User: The target is a 4-oxalocrotonate tautomerase domain-containing protein from Actinomycetes.

Target sequence: MPYVHLTLNKPDLPQETVNRLATSITDLLAQDMRKIARITVMNVDLQPERFWYVGATAVSGVGGHLEVLLSAEINTDEEKATFIAHAYDALQDILGDLASIFYIAVREIPALDWGYNGIPQGARTVDTD

Starting minibinder: SRRERRAERLARQVAEALEARGEPVNYDSLEGYLRENPEDQEDVSVWEIAAKLDQYLRSRGSPVRIEFP

This is the structural model for those sequences.
Amino acid sequence: MPYVHLTLNKPDLPQETVNRLATSITDLLAQDMRKIARITVMNVDLQPERFWYVGATAVSGVGGHLEVLLSAEINTDEEKATFIAHAYDALQDILGDLASIFYIAVREIPALDWGYNGIPQGARTVDTD
Amino acid sequence: SRRERRAERLARQVAEALEARGEPVNYDSLEGYLRENPEDQEDVSVWEIAAKLDQYLRSRGSPVRIEFP
């Protein structure tokens, strides 16, 4: 059930590269975080290069942010650390030189505070699907 | 809490039942068990039971990992 938001300062990134980013991150969430891929939702948000800053200076490499929302109380600290490392490496492999600072955030949400298709995740029963 | 203990007991019950039948232990088989035994679920959610099932498997050193929707 992850919602993934990848923001990049590359307004003209080719569609096949965007597809590769979506596939790679979705697969890492399944492998490292044990999230079933078929319901992972991902948005790739392409911004102008000039809108990204590190230390108040415009970025010379690929600037951006990867944010992953998922349910709390499942993943260990070790799983999250592994995903953050693997996701950074995948972004660098696909995009080339990243900005000197590139944040990846795993945001854990209590299972009753969010859900898909109108049902909180922590309230799902076999009769509510 | 009381809900938490109920989910924990049910998770152990489900794991033991599936293993006794030689069936895989995963989110889908948990849902199948609850469909066959609807009175066992009471007021706890599938997700709560799955979270406790995952914890139970870890606590006994099982290599099985639950994948979550």
């Amino acid at each position: 059930m992850p919602y993934v938001h990848l923001t990049l300062n590359k307004p003209d990134l080719p569609q096949e590269t965007v597809n590769r980013l979506a596939t790679s991150i979705t697969d890492l969430l399944a492998q490292d975080m044990r999230k079933i891929a078929r319901i992972t939702v991902m948005n790739v948000d392409l911004q102008p290069e000039r809108f990204w800053y590190v230390g108040a200076t415009a970025v010379s490499g690929v600037g951006g942010h990867l944010e992953v929302l998922l349910s709390a109380e499942i993943n260990t600290d070790e799983e999250k650390a592994t995903f953050i490392a693997h996701a950074y490496d995948a972004l660098q492999d696909i995009l080339g030189d990243l900005a000197s600072i590139f944040y990846i955030a795993v945001r854990e949400i209590p299972a009753l505070d969010w859900g898909y298709n109108g049902i909180p995740q922590g309230a799902r029963t076999v009769d509510t699907d | 809490s009381r809900r938490e203990r109920r989910a924990e007991r049910l998770a152990r019950q489900v794991a033991e039942a599936l293993e006794a039948r030689g069936e895989p232990v995963n989110y889908d088989s948990l849902e199948g068990y609850l469909r066959e035994n609807p009175e066992d679920q009471e007021d706890v959610s599938v997700w709560e039971i799955a979270a406790k099932l995952d914890q139970y498997l870890r606590s006994r050193g099982s290599p099985v990992r639950i994948e979550f929707p």

Expert: All structures and effects discussed here come from computational prediction, and real binding may differ.

User: What happens on changing the binder's serine 45 to methionine?

Expert: This mutant is predicted to bind much more weakly. Ser45, in a loop, hydrogen-bonds to the backbone of the target's Gly122 and rests against Ala123 and Arg124. Methionine lacks the hydroxyl and probably needs too much room; no reliable bound structure emerges.

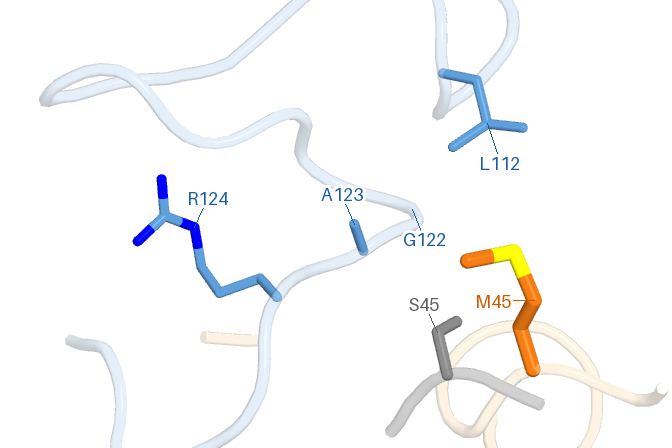
Serine 45 to methionine near target residues Gly122, Ala123 and Arg124, with the old side chain gray, the new one orange and the target's residues blue. The close-ups each come from a single predicted structure, whose polar contacts are dashed; the text follows the consensus of the predictions, so the two can differ.

User: What about tryptophan 47 to threonine?

Expert: Much weaker binding is predicted. From the binder's third helix, Trp47 lies against the target's Ser71, Ile74, Ala111 and Gln121. Threonine is likely too small to cover that surface, and the mutant's placement becomes uncertain.

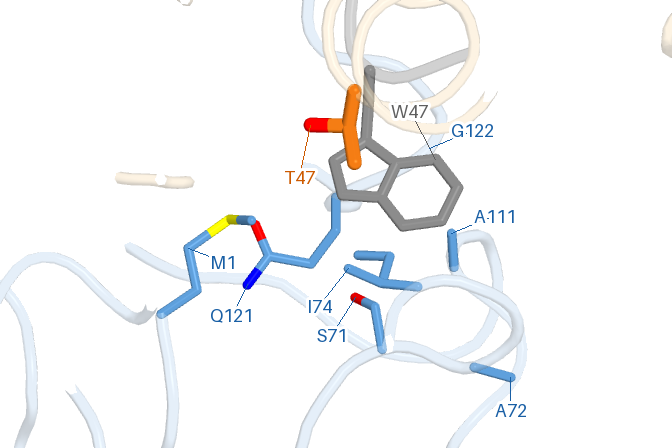
Tryptophan 47 to threonine, with target residues Ser71, Ile74, Ala111 and Gln121.

User: And tryptophan 47 to glutamine?

Expert: It too is predicted to bind far more weakly, with no dependable docking. Glutamine reaches further than threonine, but its polar amide is presumably a poor substitute for a broad ring against the target's Ile74 and Ala111.

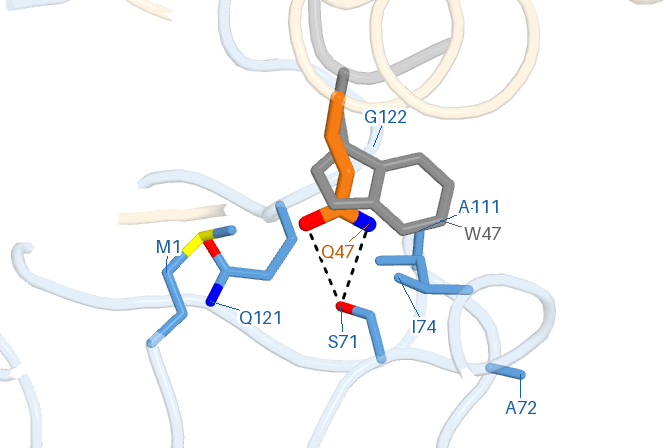
Tryptophan 47 to glutamine, with target residues Ser71, Ile74, Ala111 and Gln121.

User: How does alanine 51 to tyrosine fare?

Expert: The prediction is that it binds more weakly. Ala51, also in the third helix, only grazes the target's Ile74. A rigid ring may fit awkwardly there, though the modelled complex is too uncertain to show it.

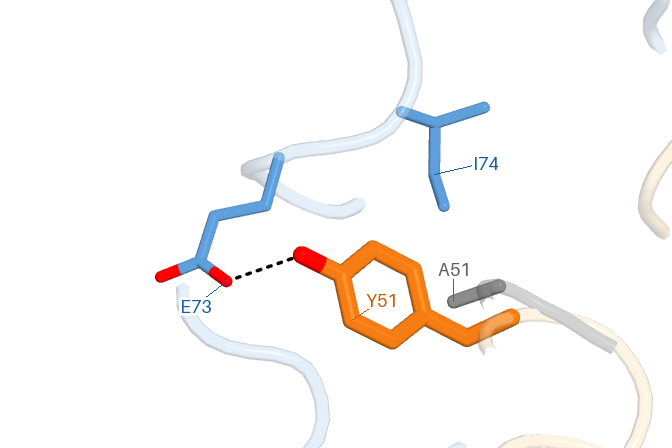
Alanine 51 to tyrosine, near target residues Glu73 and Ile74.

User: What does proline 69 to isoleucine do?

Expert: Predicted binding is much weaker. Pro69, the binder's last residue, touches the target's Ile36, and its backbone hydrogen-bonds to Gln121. Isoleucine's branched shape may suit this spot poorly, but without a trustworthy bound structure the cause is unclear.

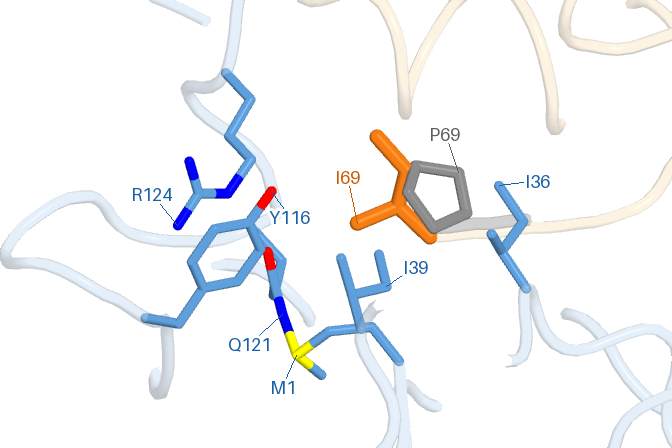
Proline 69 to isoleucine, with target residues Ile36, Ile39 and Gln121.

User: And proline 69 to tyrosine?

Expert: This one is predicted to bind more tightly. Tyr69 keeps proline's contacts with the target's Ile36 and Gln121, spreads onto Arg38 and Ile39, and hydrogen-bonds to Arg38. A flat ring with a polar tip seems to suit this partly greasy, partly charged patch. The mutant becomes the parent sequence.

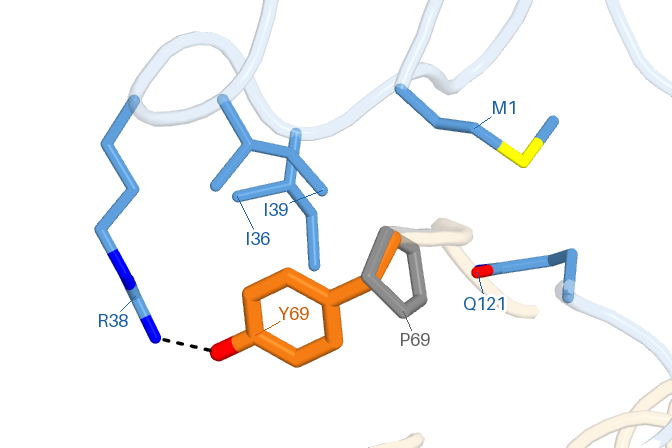
Proline 69 to tyrosine, with target residues Ile36, Arg38, Ile39 and Gln121.

User: On that parent, what about alanine 51 to glycine?

Expert: It is predicted to bind much more weakly, and no clear binding arrangement appears. Losing alanine's faint contact with the target's Ile74 hardly explains so much. Glycine may also loosen the helix carrying the binder's Trp47.

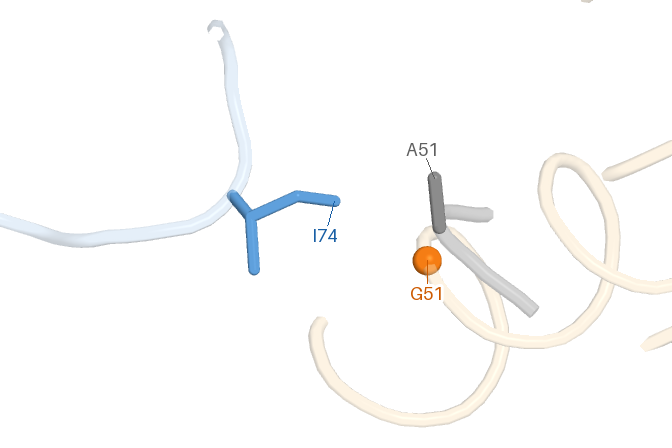
Alanine 51 to glycine, beside the target's Ile74.

User: What follows from glutamate 67 to valine?

Expert: Far weaker binding is expected. Glu67, in the binder's closing loop, leans on the target's Arg34 and Ile36. Valine keeps both contacts and adds Lys35, but the binder's Tyr69 loses its hydrogen bond to the target's Arg38. Removing a negative charge beside these basic residues may also be costly.

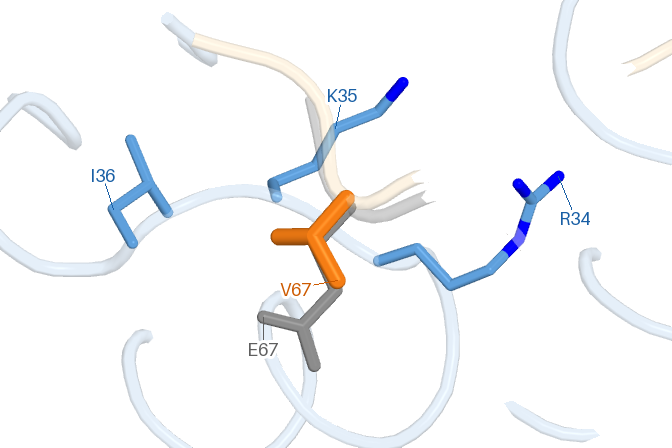
Glutamate 67 to valine, with target residues Arg34, Lys35 and Ile36.

User: And glutamate 67 to proline?

Expert: Again the mutant is predicted to bind much more weakly, this time without a credible bound structure. Proline also removes the charge, and it may distort a stretch where the binder's Ile66 and Phe68 make backbone hydrogen bonds to the target's Arg34, and Phe68 to Ile36 as well.

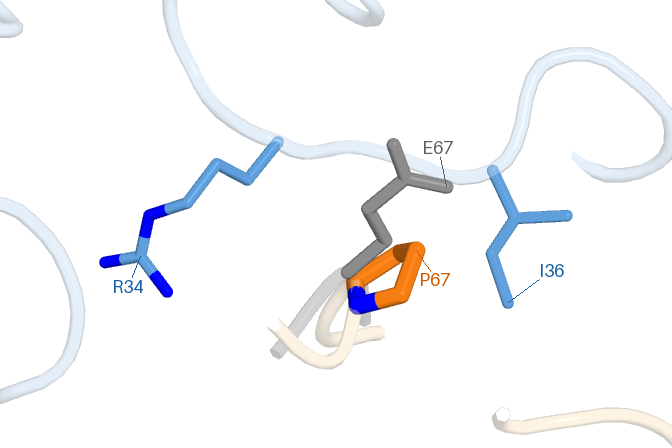
Glutamate 67 to proline, with target residues Arg34 and Ile36.

User: How about tryptophan 47 to asparagine?

Expert: The model expects far weaker binding and cannot place the binder reliably. Short, polar asparagine probably leaves bare much of the target surface that tryptophan covers between Ile74 and Gln121.

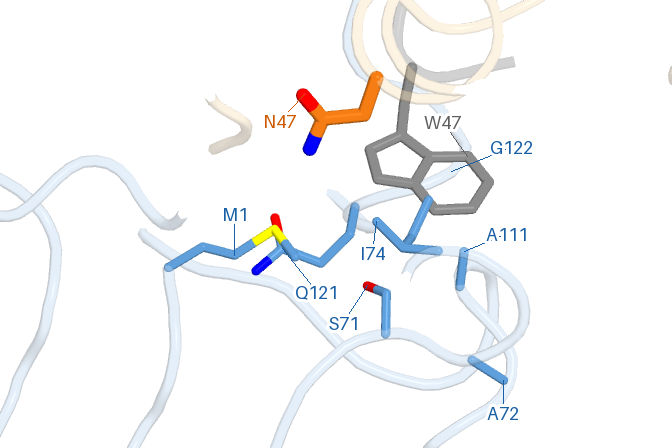
Tryptophan 47 to asparagine, with target residues Ser71, Ile74, Ala111 and Gln121.

User: What is the effect of aspartate 43 to glycine?

Expert: Tighter binding is predicted. Neither residue makes lasting contact with the target from this loop position, so the effect is probably indirect. The binder's Gln41 regains a contact with the target's Thr125 seen in the starting design, perhaps because glycine lets the loop settle differently. This change joins Tyr69 in the parent sequence.

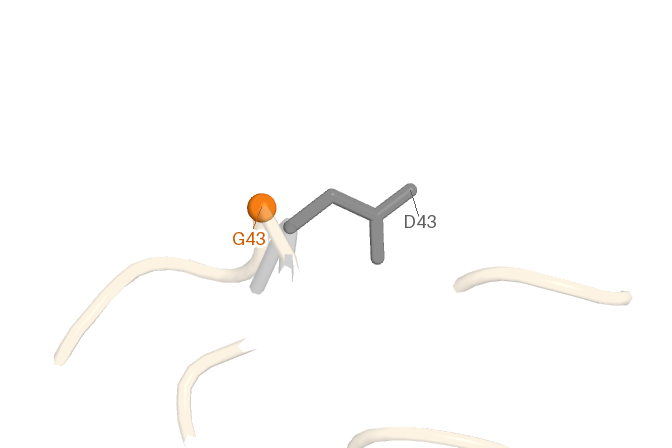
Aspartate 43 to glycine, with no target residue near enough to be drawn.

User: What about alanine 51 to arginine?

Expert: The mutant is predicted to bind more tightly. Where alanine just brushes the target's Ile74, arginine lies against both Ile74 and Glu73 and forms a salt bridge with Glu73. Its flexible stem and positive tip likely offer a fit that tyrosine cannot. The parent sequence now carries Gly43, Arg51 and Tyr69.

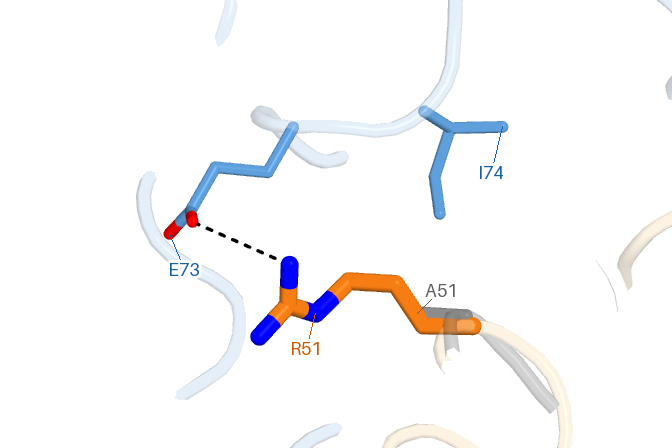
Alanine 51 to arginine, with target residues Glu73 and Ile74.

User: And glutamate 31 to alanine?

Expert: That is predicted to bind more weakly. Glu31, in the binder's second helix, rests on the target's Val126, which alanine scarcely reaches. The binder's Ser45 also loses its packing against the target's Gly122. Glutamate's length probably provides useful cover for the valine.

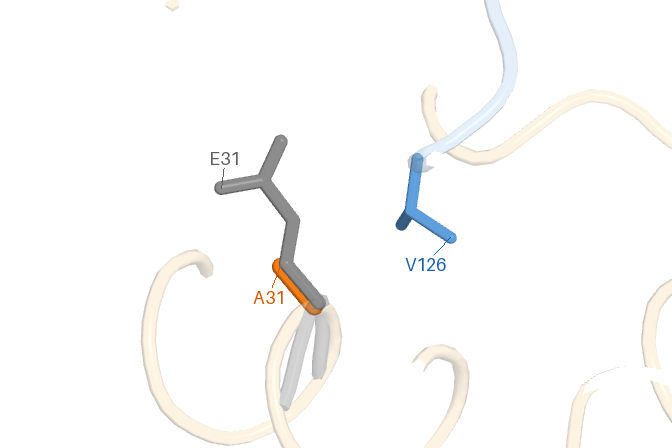
Glutamate 31 to alanine, beside the target's Val126.

User: What does serine 45 to asparagine do?

Expert: Binding is predicted to be much weaker. Asparagine keeps the hydrogen bond to the target's Gly122 backbone but loses serine's close fit against Gly122, Ala123 and Arg124. The binder's Gln41 trades its contact with the target's Thr125 for a hydrogen bond to the Val126 backbone. Even modest extra bulk seems to shift this loop.

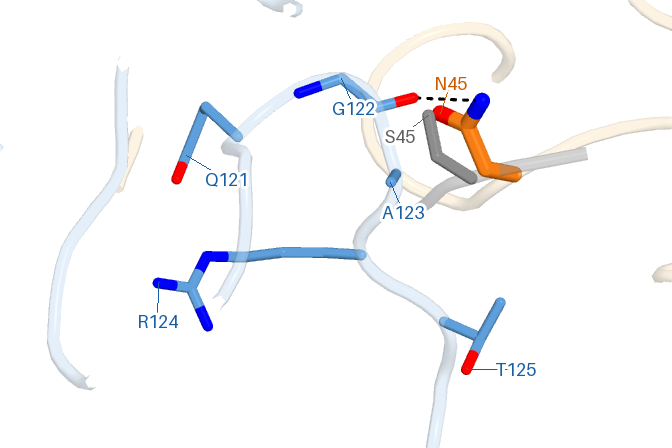
Serine 45 to asparagine, alongside target residues Gln121 to Thr125.

User: And serine 45 to histidine?

Expert: It is also predicted to bind far more weakly, and its position on the target is unresolved. Histidine can form hydrogen bonds, but its ring is probably too large for serine's place beside the target's Gly122.

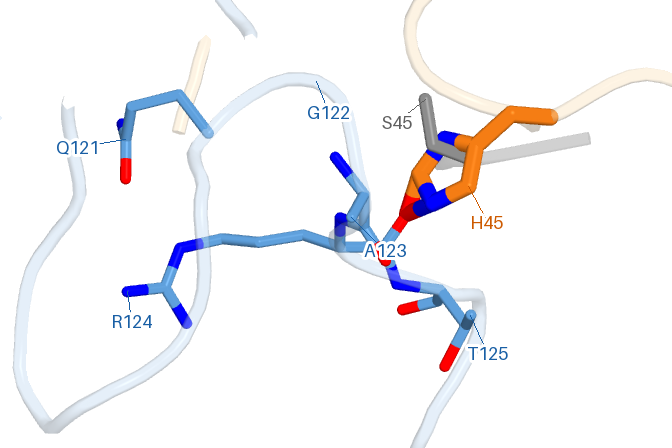
Serine 45 to histidine, alongside target residues Gln121 to Thr125.

User: What about tryptophan 47 to leucine?

Expert: Weaker binding is predicted. Of tryptophan's partners on the target, leucine keeps only Gln121. Elsewhere, the binder's Val46 and Arg65 lose contact with the target's Val126 and Arg34, respectively, and Tyr69 loses its backbone hydrogen bond to the target's Gln121. Being hydrophobic is apparently not enough without the ring's breadth.

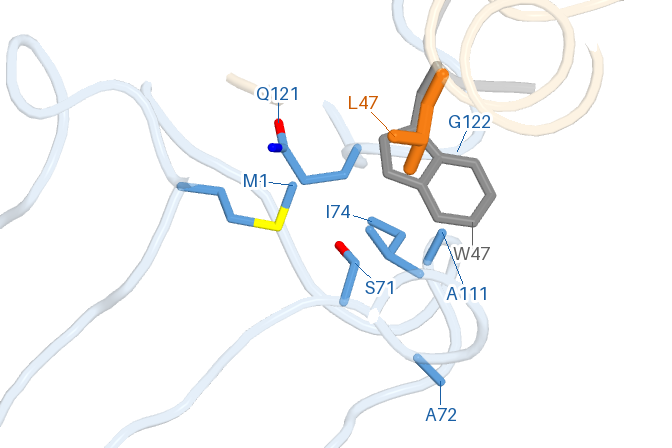
Tryptophan 47 to leucine, with target residues Ser71, Ile74, Ala111 and Gln121.

User: Which design comes out best overall?

Expert: The one combining proline 69 to tyrosine, aspartate 43 to glycine and alanine 51 to arginine. It is predicted to bind much more tightly than the starting design, with a confidently modelled interface.

Its sequence is: SRRERRAERLARQVAEALEARGEPVNYDSLEGYLRENPEDQEGVSVWEIARKLDQYLRSRGSPVRIEFY

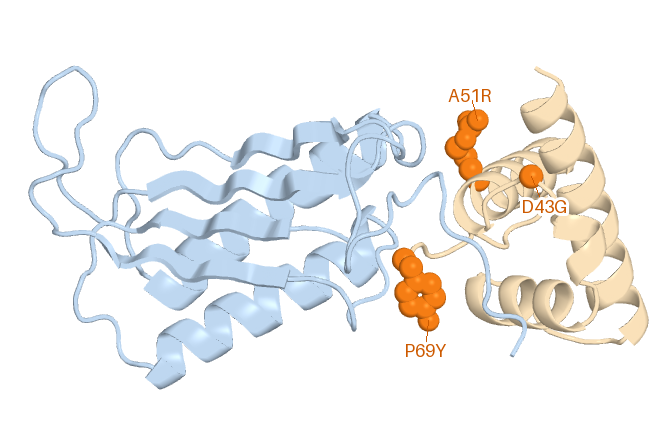
The whole final complex, with the target pale blue, the binder pale orange and the side chains that differ from the start as orange spheres.

User: So what does this target want from a binder?

Expert: The predictions favor a broad aromatic side chain at binder position 47, covering the target's Ser71, Ile74, Ala111 and Gln121, and a small serine at 45 against Gly122. They favor arginine at 51 to pair with the target's Glu73, tyrosine at 69 to reach Arg38 and Ile39, glutamate at 31 and 67, and glycine in the loop at 43.

The best model also has backbone hydrogen bonds from the binder's Val46 to the target's Arg124 and from Phe68 to Arg34 and Ile36, plus a salt bridge from the binder's Asp54 to Arg34, though no mutant changes those binder residues.

The predictions argue against bulk at binder position 45, smaller side chains at 47, alanine at 31, glycine or tyrosine at 51, isoleucine at 69, and valine or proline in place of the acid at 67.